# Shaping a nanobody against a replication initiator A domain

The surface this nanobody covers is mostly helical, with leucines, a glycine and a phenylalanine forming a largely nonpolar patch among acidic side chains, next to a loop that carries a histidine. It belongs to a replication initiator A N-terminal domain-containing protein from Bacillota. All structures and changes in binding described here are computed from predicted interfaces, not measured.

Target sequence: MDERFSKLSVEAKLLYGLMLDRMGLSRTNGLIDSLNRVYIYFTLDEVMECFHCAREKANKLIAELDARGIGLIETKRQRMGKPNIIYVKDFSSCG

Starting nanobody: DVQLVESGGGLVQPGGSLRLSCAASESIFNTYFLAWYRQGPGEQRELVAVIFRRGFIFYADSVKGRFTISRDNAKNMVYLLMSNLRPEDTAVYYCNRSENAPWGQGTQVTVSS

The two are predicted to dock like this:
């Protein structure tokens, strides 16, 4: 996670950390899918609010973290009217 | 306009310690995270340490093991305890909730004999 992680923008590193921080809340609230994986909710609007940025910048931060970039998160779209969910890969879970 | 106030900087010898303070308004203190950044002479601003609302903490590799970030919820304060300071730690230190939010004046830390 070393070198590729160091190439993330500062804001992308912070977004990843915030998502990891939110996983604690999801575990407490039982946000677990049918495959026993913990997930979080994190909207694009929340990214914009957190980083005081426009939608285009918020999308770029997500892209740094998902399969378009380092691959530390996976966004799963839900049916219309339901918020997207995010699975966060915790690289510290290997240790 | 500025709702974060950094303090605690000063002149210190190599190997010394300082504790920086960040006083935040209640609304800013209860935001997603608060972070310490620093900018040395002629350098870009860099992230030093982050404390998230639920207690997760992140440190830059250059300061791991030497710096400790903490928060005091009763006083709406975030601290950076810097130990074993080196000349390369010389910088203006800033506390902020995001890179795009308004920056405070910072607090100067100078590590020199």
């Amino acid at each position: 996670m070393d070198e590729r992680f160091s190439k993330l923008s500062v804001e992308a590193k912070l977004l990843y950390g915030l998502m990891l921080d939110r996983m604690g809340l999801s575990r407490t609230n039982g946000l677990i899918d049918s495959l026993n994986r913990v997930y979080i909710y994190f909207t694009l609007d929340e990214v914009m609010e957190c980083f005081h940025c426009a939608r285009e910048k918020a999308n770029k931060l997500i892209a740094e973290l998902d399969a378009r970039g380092i691959g530390l998160i996976e966004t799963k779209r839900q049916r219309m009217g339901k918020p997207n969910i995010i699975y966060v890969k915790d690289f510290s879970s290997c240790g | 306009d500025v709702q974060l106030v950094e303090s605690g900087g000063g002149l210190v010898q190599p190997g010394g310690s300082l504790r920086l303070s960040c006083a935040a308004s209640e609304s800013i203190f209860n935001t997603y995270f608060l972070a310490w950044y620093r900018q040395g002479p002629g350098e870009q601003r860099e992230l030093v340490a982050v404390i998230f609302r639920r207690g997760f903490i992140f440190y830059a590799d250059s300061v791991k093991g030497r710096f400790t970030i903490s928060r005091d919820n009763a006083k709406n304060m975030v601290y950076l305890l810097m130990s074993n300071l080196r000349p390369e730690d010389t910088a203006v230190y800033y506390c902020n909730r995001s890179e795009n939010a308004p920056w405070g004046q910072g607090t100067q830390v100078t590590v020199s004999s």

Numbering is sequential along each chain, with no antibody scheme applied. In the nanobody's first binding loop, CDR1, Y32 and F33 together cover target L14, L18, C50 and F51. In CDR2, F52, R54 and F56 lie along the target helix around D21, while CDR3 reaches target E11, F51 and H52. The starting nanobody is the first running best, and each design is made from the running best and compared with it.

## 1. R53L and R97H

With R53L in CDR2 and R97H in CDR3, predicted affinity is about unchanged. Position 53 only grazes target D21 as either arginine or leucine, and histidine at 97 rests against target H52 as the arginine did. Binder E99 also picks up target V10. Neither positive charge appears essential, but the starting nanobody remains the running best.

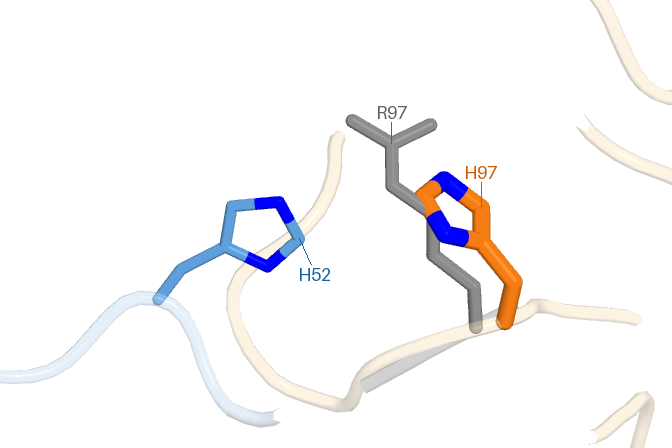
R97H beside target H52, with the old side chain in gray, the new one in orange and the target in blue. Each close-up shows one of several predicted models, with close polar atoms joined by dashes; some don't hold up in repeat predictions, and the text doesn't count them.

## 2. F52H and A101S

The pairing of F52H in CDR2 with A101S in CDR3 comes out far behind in the prediction. Binder F52 lies over target G17, L18 and D21, whereas A101 hardly reaches the target. The variant cannot be placed reliably, so its contacts are unknown. Glycine leaves an open spot on a helix, and a polar imidazole plausibly covers it less well than a phenyl ring.

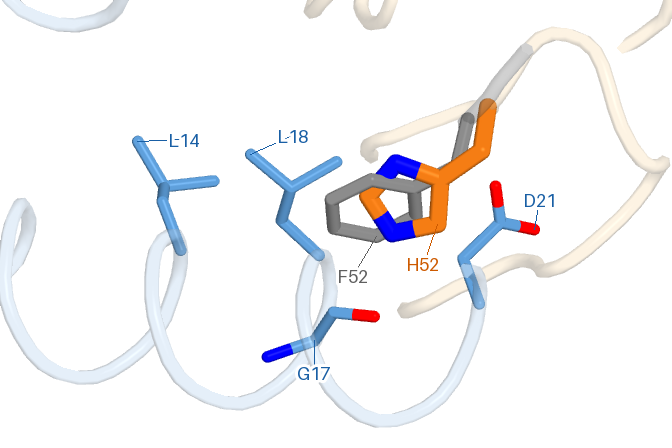
F52H laid onto the earlier pose, with target L14, G17, L18 and D21.

## 3. F52I and R53L

Predicted affinity decreases sharply with F52I and R53L, both in CDR2, and no dependable complex emerges. R53L is tolerated in design 1, which points toward position 52. Isoleucine is hydrophobic too, but its branched shape may not reproduce the flat ring lying over target G17.

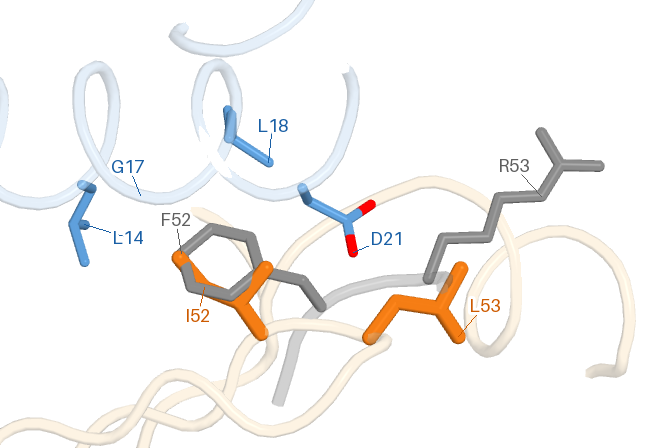
F52I and R53L near target L14, G17, L18 and D21.

## 4. R53F and G55K

The CDR2 replacements R53F and G55K put the design behind in the prediction. Both positions merely brush target D21 before and after, so the contacts do not explain the loss. One possibility is that the loop prefers glycine's backbone freedom at 55.

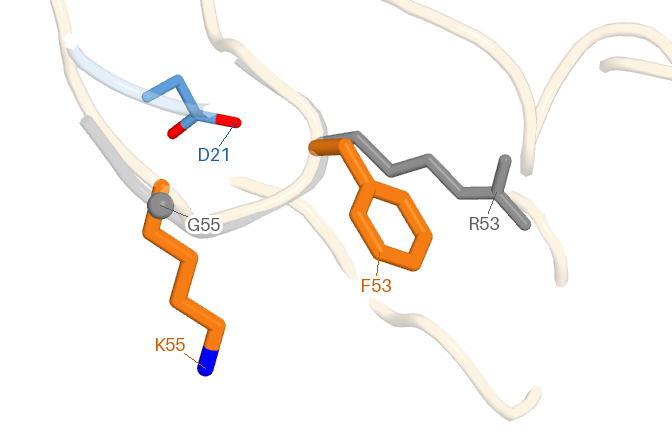
R53F and G55K beside target D21.

## 5. F33N and G55I

Combining F33N in CDR1 with G55I in CDR2 greatly decreases predicted affinity. Binder F33 normally sits against target L14, C50 and F51, a nonpolar group poorly suited to a small, polar asparagine. The variant's placement is uncertain, however, and losing the glycine may also contribute.

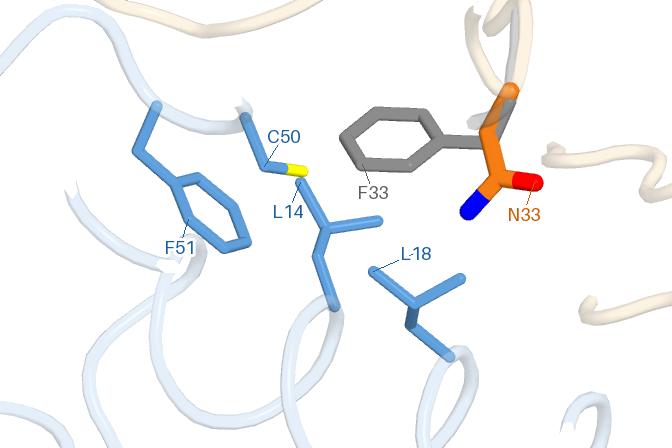
F33N superimposed on the earlier pose, with target L14, L18, C50 and F51.

## 6. F52P and E99D

A design carrying F52P in CDR2 and E99D in CDR3 falls far behind in the prediction, with no trustworthy binding geometry. Aspartate keeps the negative charge that binder E99 holds near target E11. Proline seems the more disruptive change, since it removes the aromatic ring over target G17 and L18 and constrains the backbone.

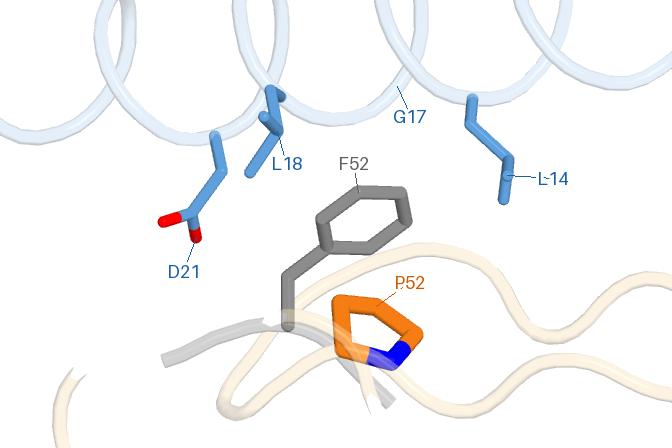
F52P with target L14, G17, L18 and D21.

## 7. T31I and Y32P

Predicted affinity increases with T31I and Y32P in CDR1, and this design becomes the running best. Position 31 makes no lasting target contact in either form. Proline at 32 keeps the tyrosine's contacts with target L18 and C50 but gives up target E49, hydrogen bond included. Elsewhere, binder E99 gains target V10 and binder F33 loses target C50.

The bond to E49 therefore looks dispensable. Proline may stiffen the loop in a useful shape, although its effect cannot be separated from that of T31I.

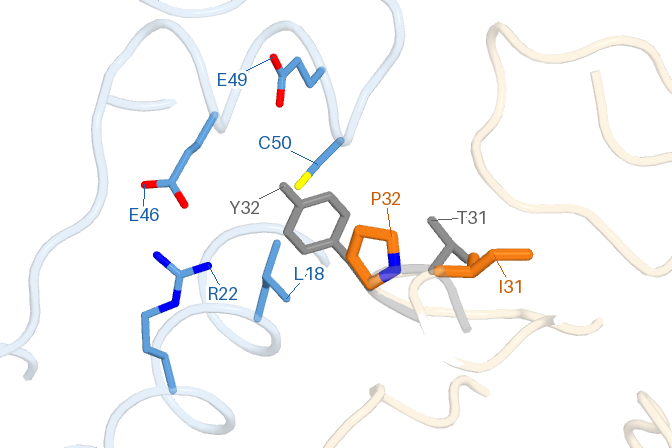
Y32P and T31I with target L18, R22, E46, E49 and C50.

## 8. P32L, R54K and G55H

Together, P32L in CDR1 and R54K and G55H in CDR2 come out far behind in the prediction. In the running best, P32 meets target L18 and C50, R54 lies against target D21 and L25, and both R54 and G55 make backbone hydrogen bonds to D21. The variant has no reliable pose to inspect, but exchanging a proline and a glycine could reshape both loops.

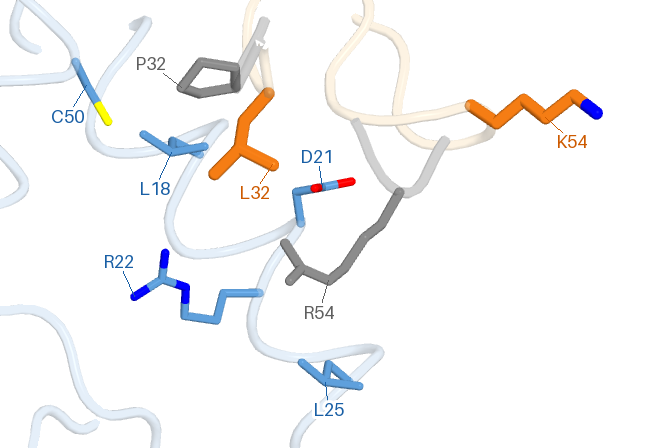
R54K and P32L laid onto the earlier pose, with target L18, D21, R22, L25 and C50.

## 9. P32L and N100T

Predicted affinity decreases when P32L is paired with N100T in CDR3. Leucine, though larger than proline, only skims target L18 and C50. Threonine loses the asparagine's hydrogen bonds to target E11 and the backbone of target F51, perhaps because it has less reach. Binder S98 also lets go of target F51 and H52. Either replacement could account for the decline.

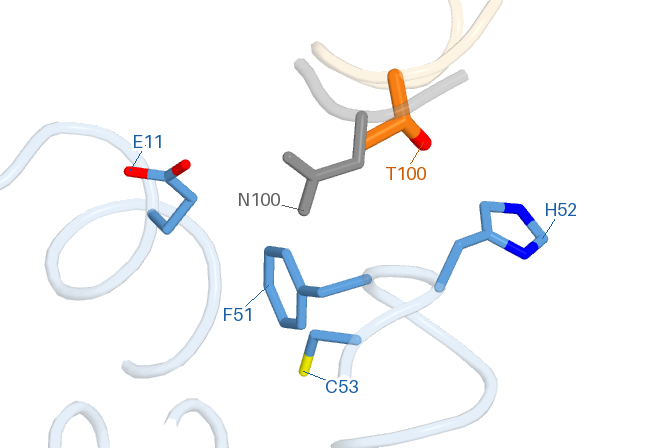
N100T with target E11, F51, H52 and C53.

## 10. F33V, F52Y and F56L

Replacing three phenylalanines, through F33V, F52Y and F56L, leaves the design far behind in the prediction and without a settled pose. The original CDR1 and CDR2 rings cover much of the target helix from L14 to D21, along with target F51. Valine and leucine offer less surface, and tyrosine adds a hydroxyl that may be awkward to bury, but their separate costs are unknown.

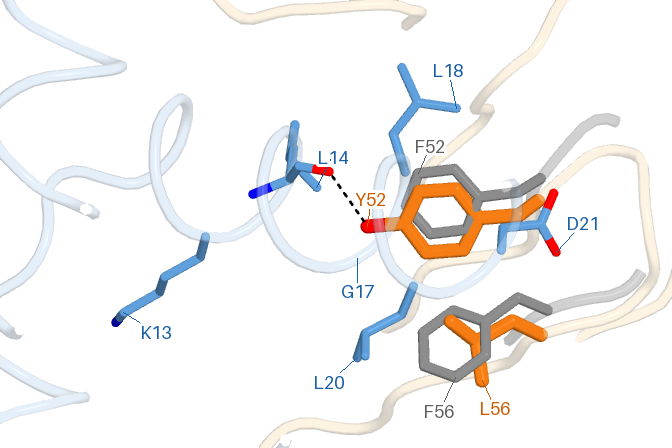
F52Y and F56L with target K13, L14, G17, L18, L20 and D21.

## 11. F33I and R97K

With F33I in CDR1 and R97K in CDR3, predicted affinity decreases steeply, and the complex cannot be modelled with confidence. Position 97, next to target H52, accepts histidine in design 1, and lysine preserves its charge. Suspicion thus falls more on isoleucine, which may not fill the space between target L14 and F51 as the ring does.

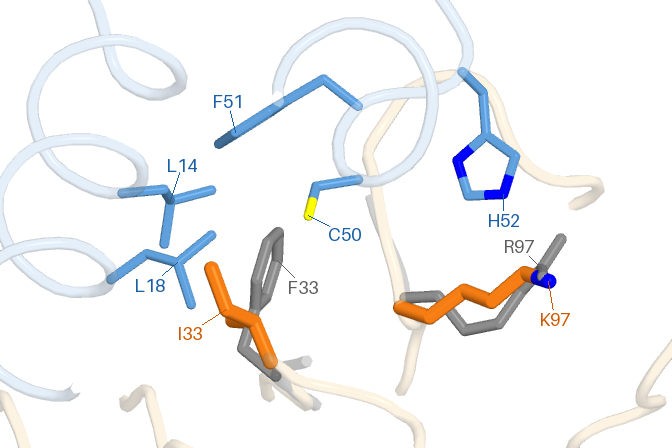
F33I and R97K overlaid on the earlier pose, with target L14, L18, C50, F51 and H52.

## 12. F52A and G55N

The CDR2 pair F52A and G55N comes out far behind in the prediction, with no clear placement on the target. Alanine removes the ring spanning target L14, G17, L18 and D21, and asparagine might disturb the backbone hydrogen bond from position 55 to D21. Every design lacking F52 so far fares similarly, though each carries other replacements.

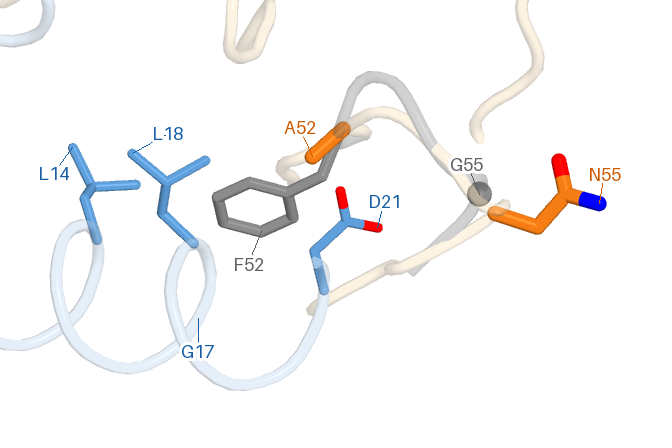
F52A and G55N laid onto the earlier pose, with target L14, G17, L18 and D21.

## 13. F33R, V50L and F56P

A large decrease in predicted affinity follows F33R in CDR1 with V50L and F56P in CDR2. The new contacts cannot be established, but each replacement carries a risk. Arginine brings charge toward nonpolar target L14 and F51, leucine may crowd the spot where valine meets L14, and proline could distort the backbone that bonds to target D21.

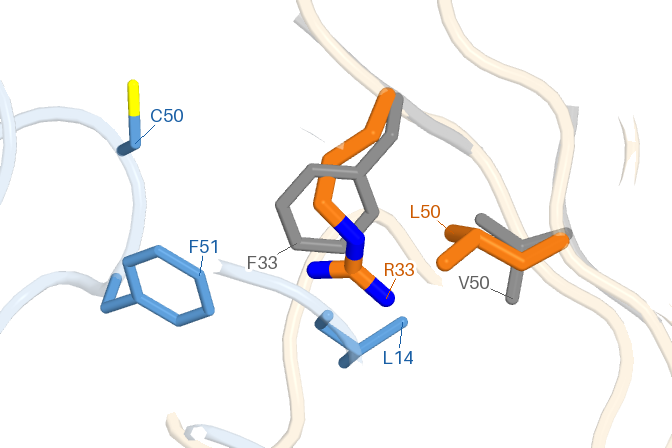
F33R and V50L superimposed on the earlier pose, with target L14, C50 and F51.

## 14. R97T and E99R

The CDR3 replacements R97T and E99R land far behind in the prediction. Binder R97 had rested against target H52, and E99 against target V10, close to the like charge of E11. Reversing that charge might seem helpful, yet neither new residue holds a steady contact. The nanobody shifts: its P32 loses target L18 and C50, and its F33 trades target F51 for L18. Changes in one loop can evidently unseat another.

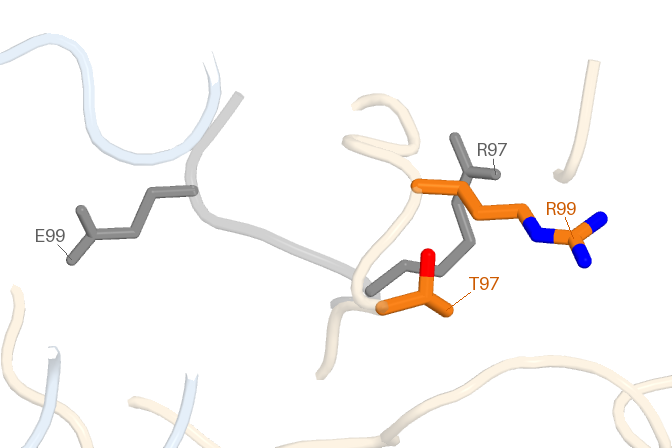
E99R and R97T, with the old binder laid onto the new pose and no target residue near enough to draw.

## 15. F56R

On its own, F56R in CDR2 comes out about level in the prediction and is not carried forward. Arginine retains contact with target L20 and D21 and the backbone hydrogen bond to D21, but loses target G17. Binder G55 also loses its bond to D21, while R54 no longer sits near the like charge of target R22. The long stem of arginine apparently stands in for much of the ring.

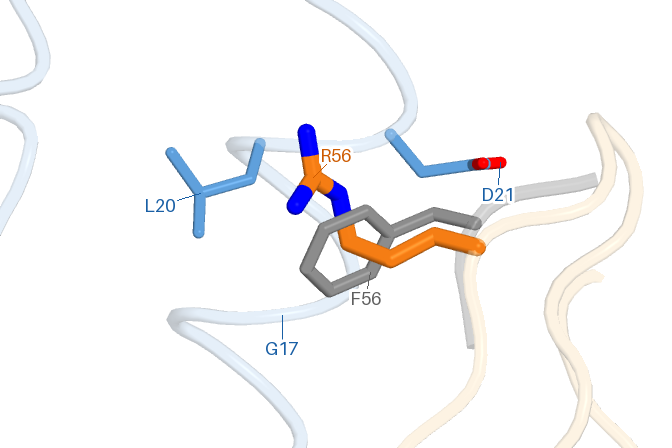
F56R with target G17, L20 and D21.

## 16. N30R

Predicted affinity holds roughly steady with N30R in CDR1. Neither asparagine nor arginine engages the target consistently, as expected of a position outside the interface. Design 7 remains the running best.

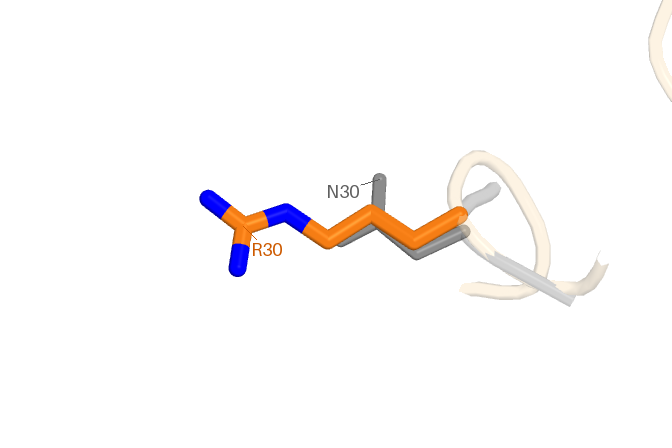
N30R, with no target residue close enough to be drawn.

## 17. R54Y and S98D

With R54Y in CDR2 and S98D in CDR3, the design comes out ahead in the prediction and becomes the running best. Tyrosine keeps the backbone hydrogen bond to target D21 and the contacts with D21 and L25, while removing a positive charge near target R22. Aspartate, like serine, lies against target F51 and hydrogen-bonds to H52. Target L18 passes from binder P32 to F33.

Less repulsion at 54 and a charged partner for the histidine at 98 are both reasonable explanations, and this design cannot distinguish them.

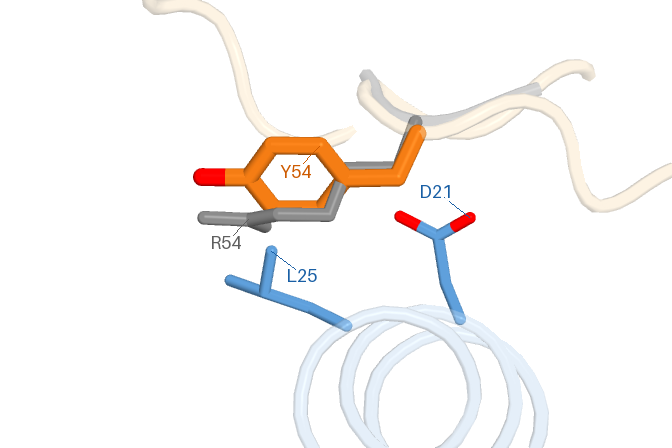
R54Y beside target D21 and L25.

## 18. F58M

The framework replacement F58M increases predicted affinity and joins the running best. Binder F58 touches target F5 in the starting complex but has no stable contact by design 17. Methionine restores the contact with F5, perhaps because its flexible chain can settle where a rigid ring cannot. Here the gain belongs to a single replacement.

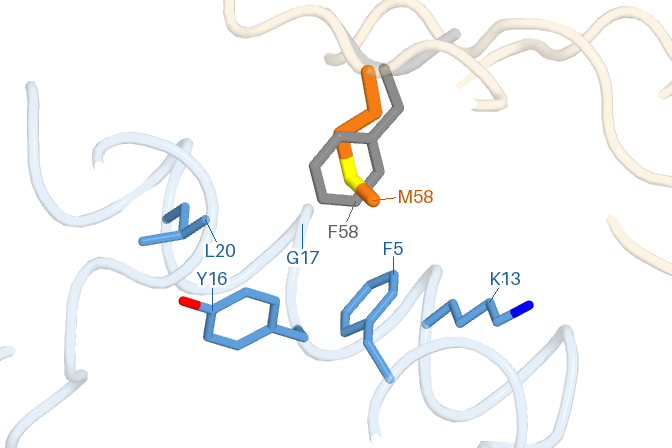
F58M with target F5, K13, Y16, G17 and L20.

## 19. F56R, M58D and A101S

The combination of F56R in CDR2, M58D in the framework and A101S in CDR3 comes out ahead in the prediction, and all three are kept. Arginine preserves the ring's contacts with target G17, L20 and D21, along with the backbone hydrogen bond. Aspartate gives up target F5 and only grazes G17. Serine brushes target H52, against which binder D98 and N100 now also nestle.

Closer contact around that histidine may help, but no one replacement can be credited. F56R alone is neutral in design 15, so the gain probably involves its companions or the changed background.

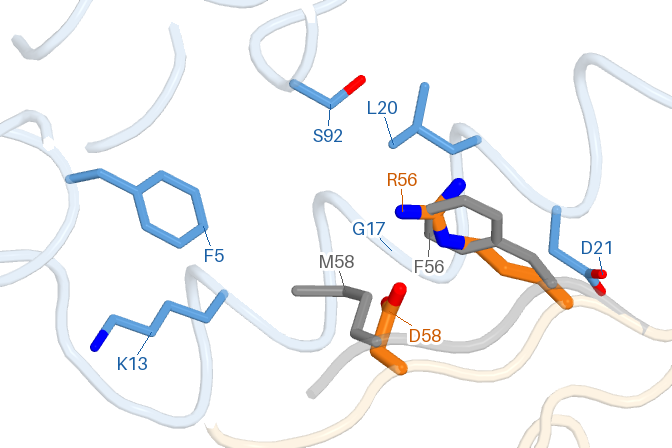
F56R and M58D with target F5, K13, G17, L20, D21 and S92.

## The overall best design

Design 19 is the overall best, far ahead of the starting nanobody in the prediction and with a confidently modelled interface. It carries T31I, Y32P, R54Y, F56R, F58D, S98D and A101S.

Final nanobody: DVQLVESGGGLVQPGGSLRLSCAASESIFNIPFLAWYRQGPGEQRELVAVIFRYGRIDYADSVKGRFTISRDNAKNMVYLLMSNLRPEDTAVYYCNRDENSPWGQGTQVTVSS

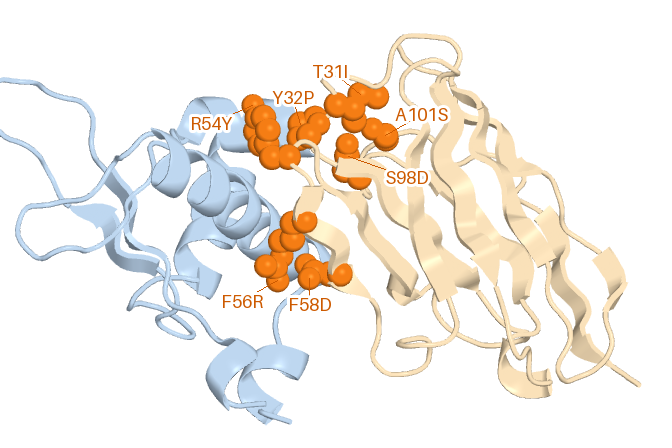
The whole final complex, with the target in pale blue, the binder in pale orange and side chains that differ from the start as orange spheres.

## What this target wants from a binder

The predictions favor a nonpolar core with phenylalanine at binder positions 33 and 52. F33 covers target L14, L18 and F51, and F52 lies over target G17, L18 and D21, while binder L47 and V50 add cover around target L14. Every design that replaces either ring falls far behind, although neither is replaced alone.

Around that core, the predictions favor proline at binder 32, introduced with isoleucine at 31, and a CDR2 backbone that hydrogen-bonds to target D21 from positions 54 to 56. An uncharged tyrosine suits 54, glycine suits 55, and either phenylalanine or arginine serves at 56. In CDR3 they favor polar partners: aspartate at 98 for target H52, and asparagine at 100 for target E11 and the backbone of F51. Binder positions 30 and 58 appear more permissive.

The changes to avoid, as far as the predictions go, are smaller, branched or polar substitutes for the core rings, side chains at binder 55, leucine at 32, and CDR3 replacements that give up contacts around target V10, E11 and H52.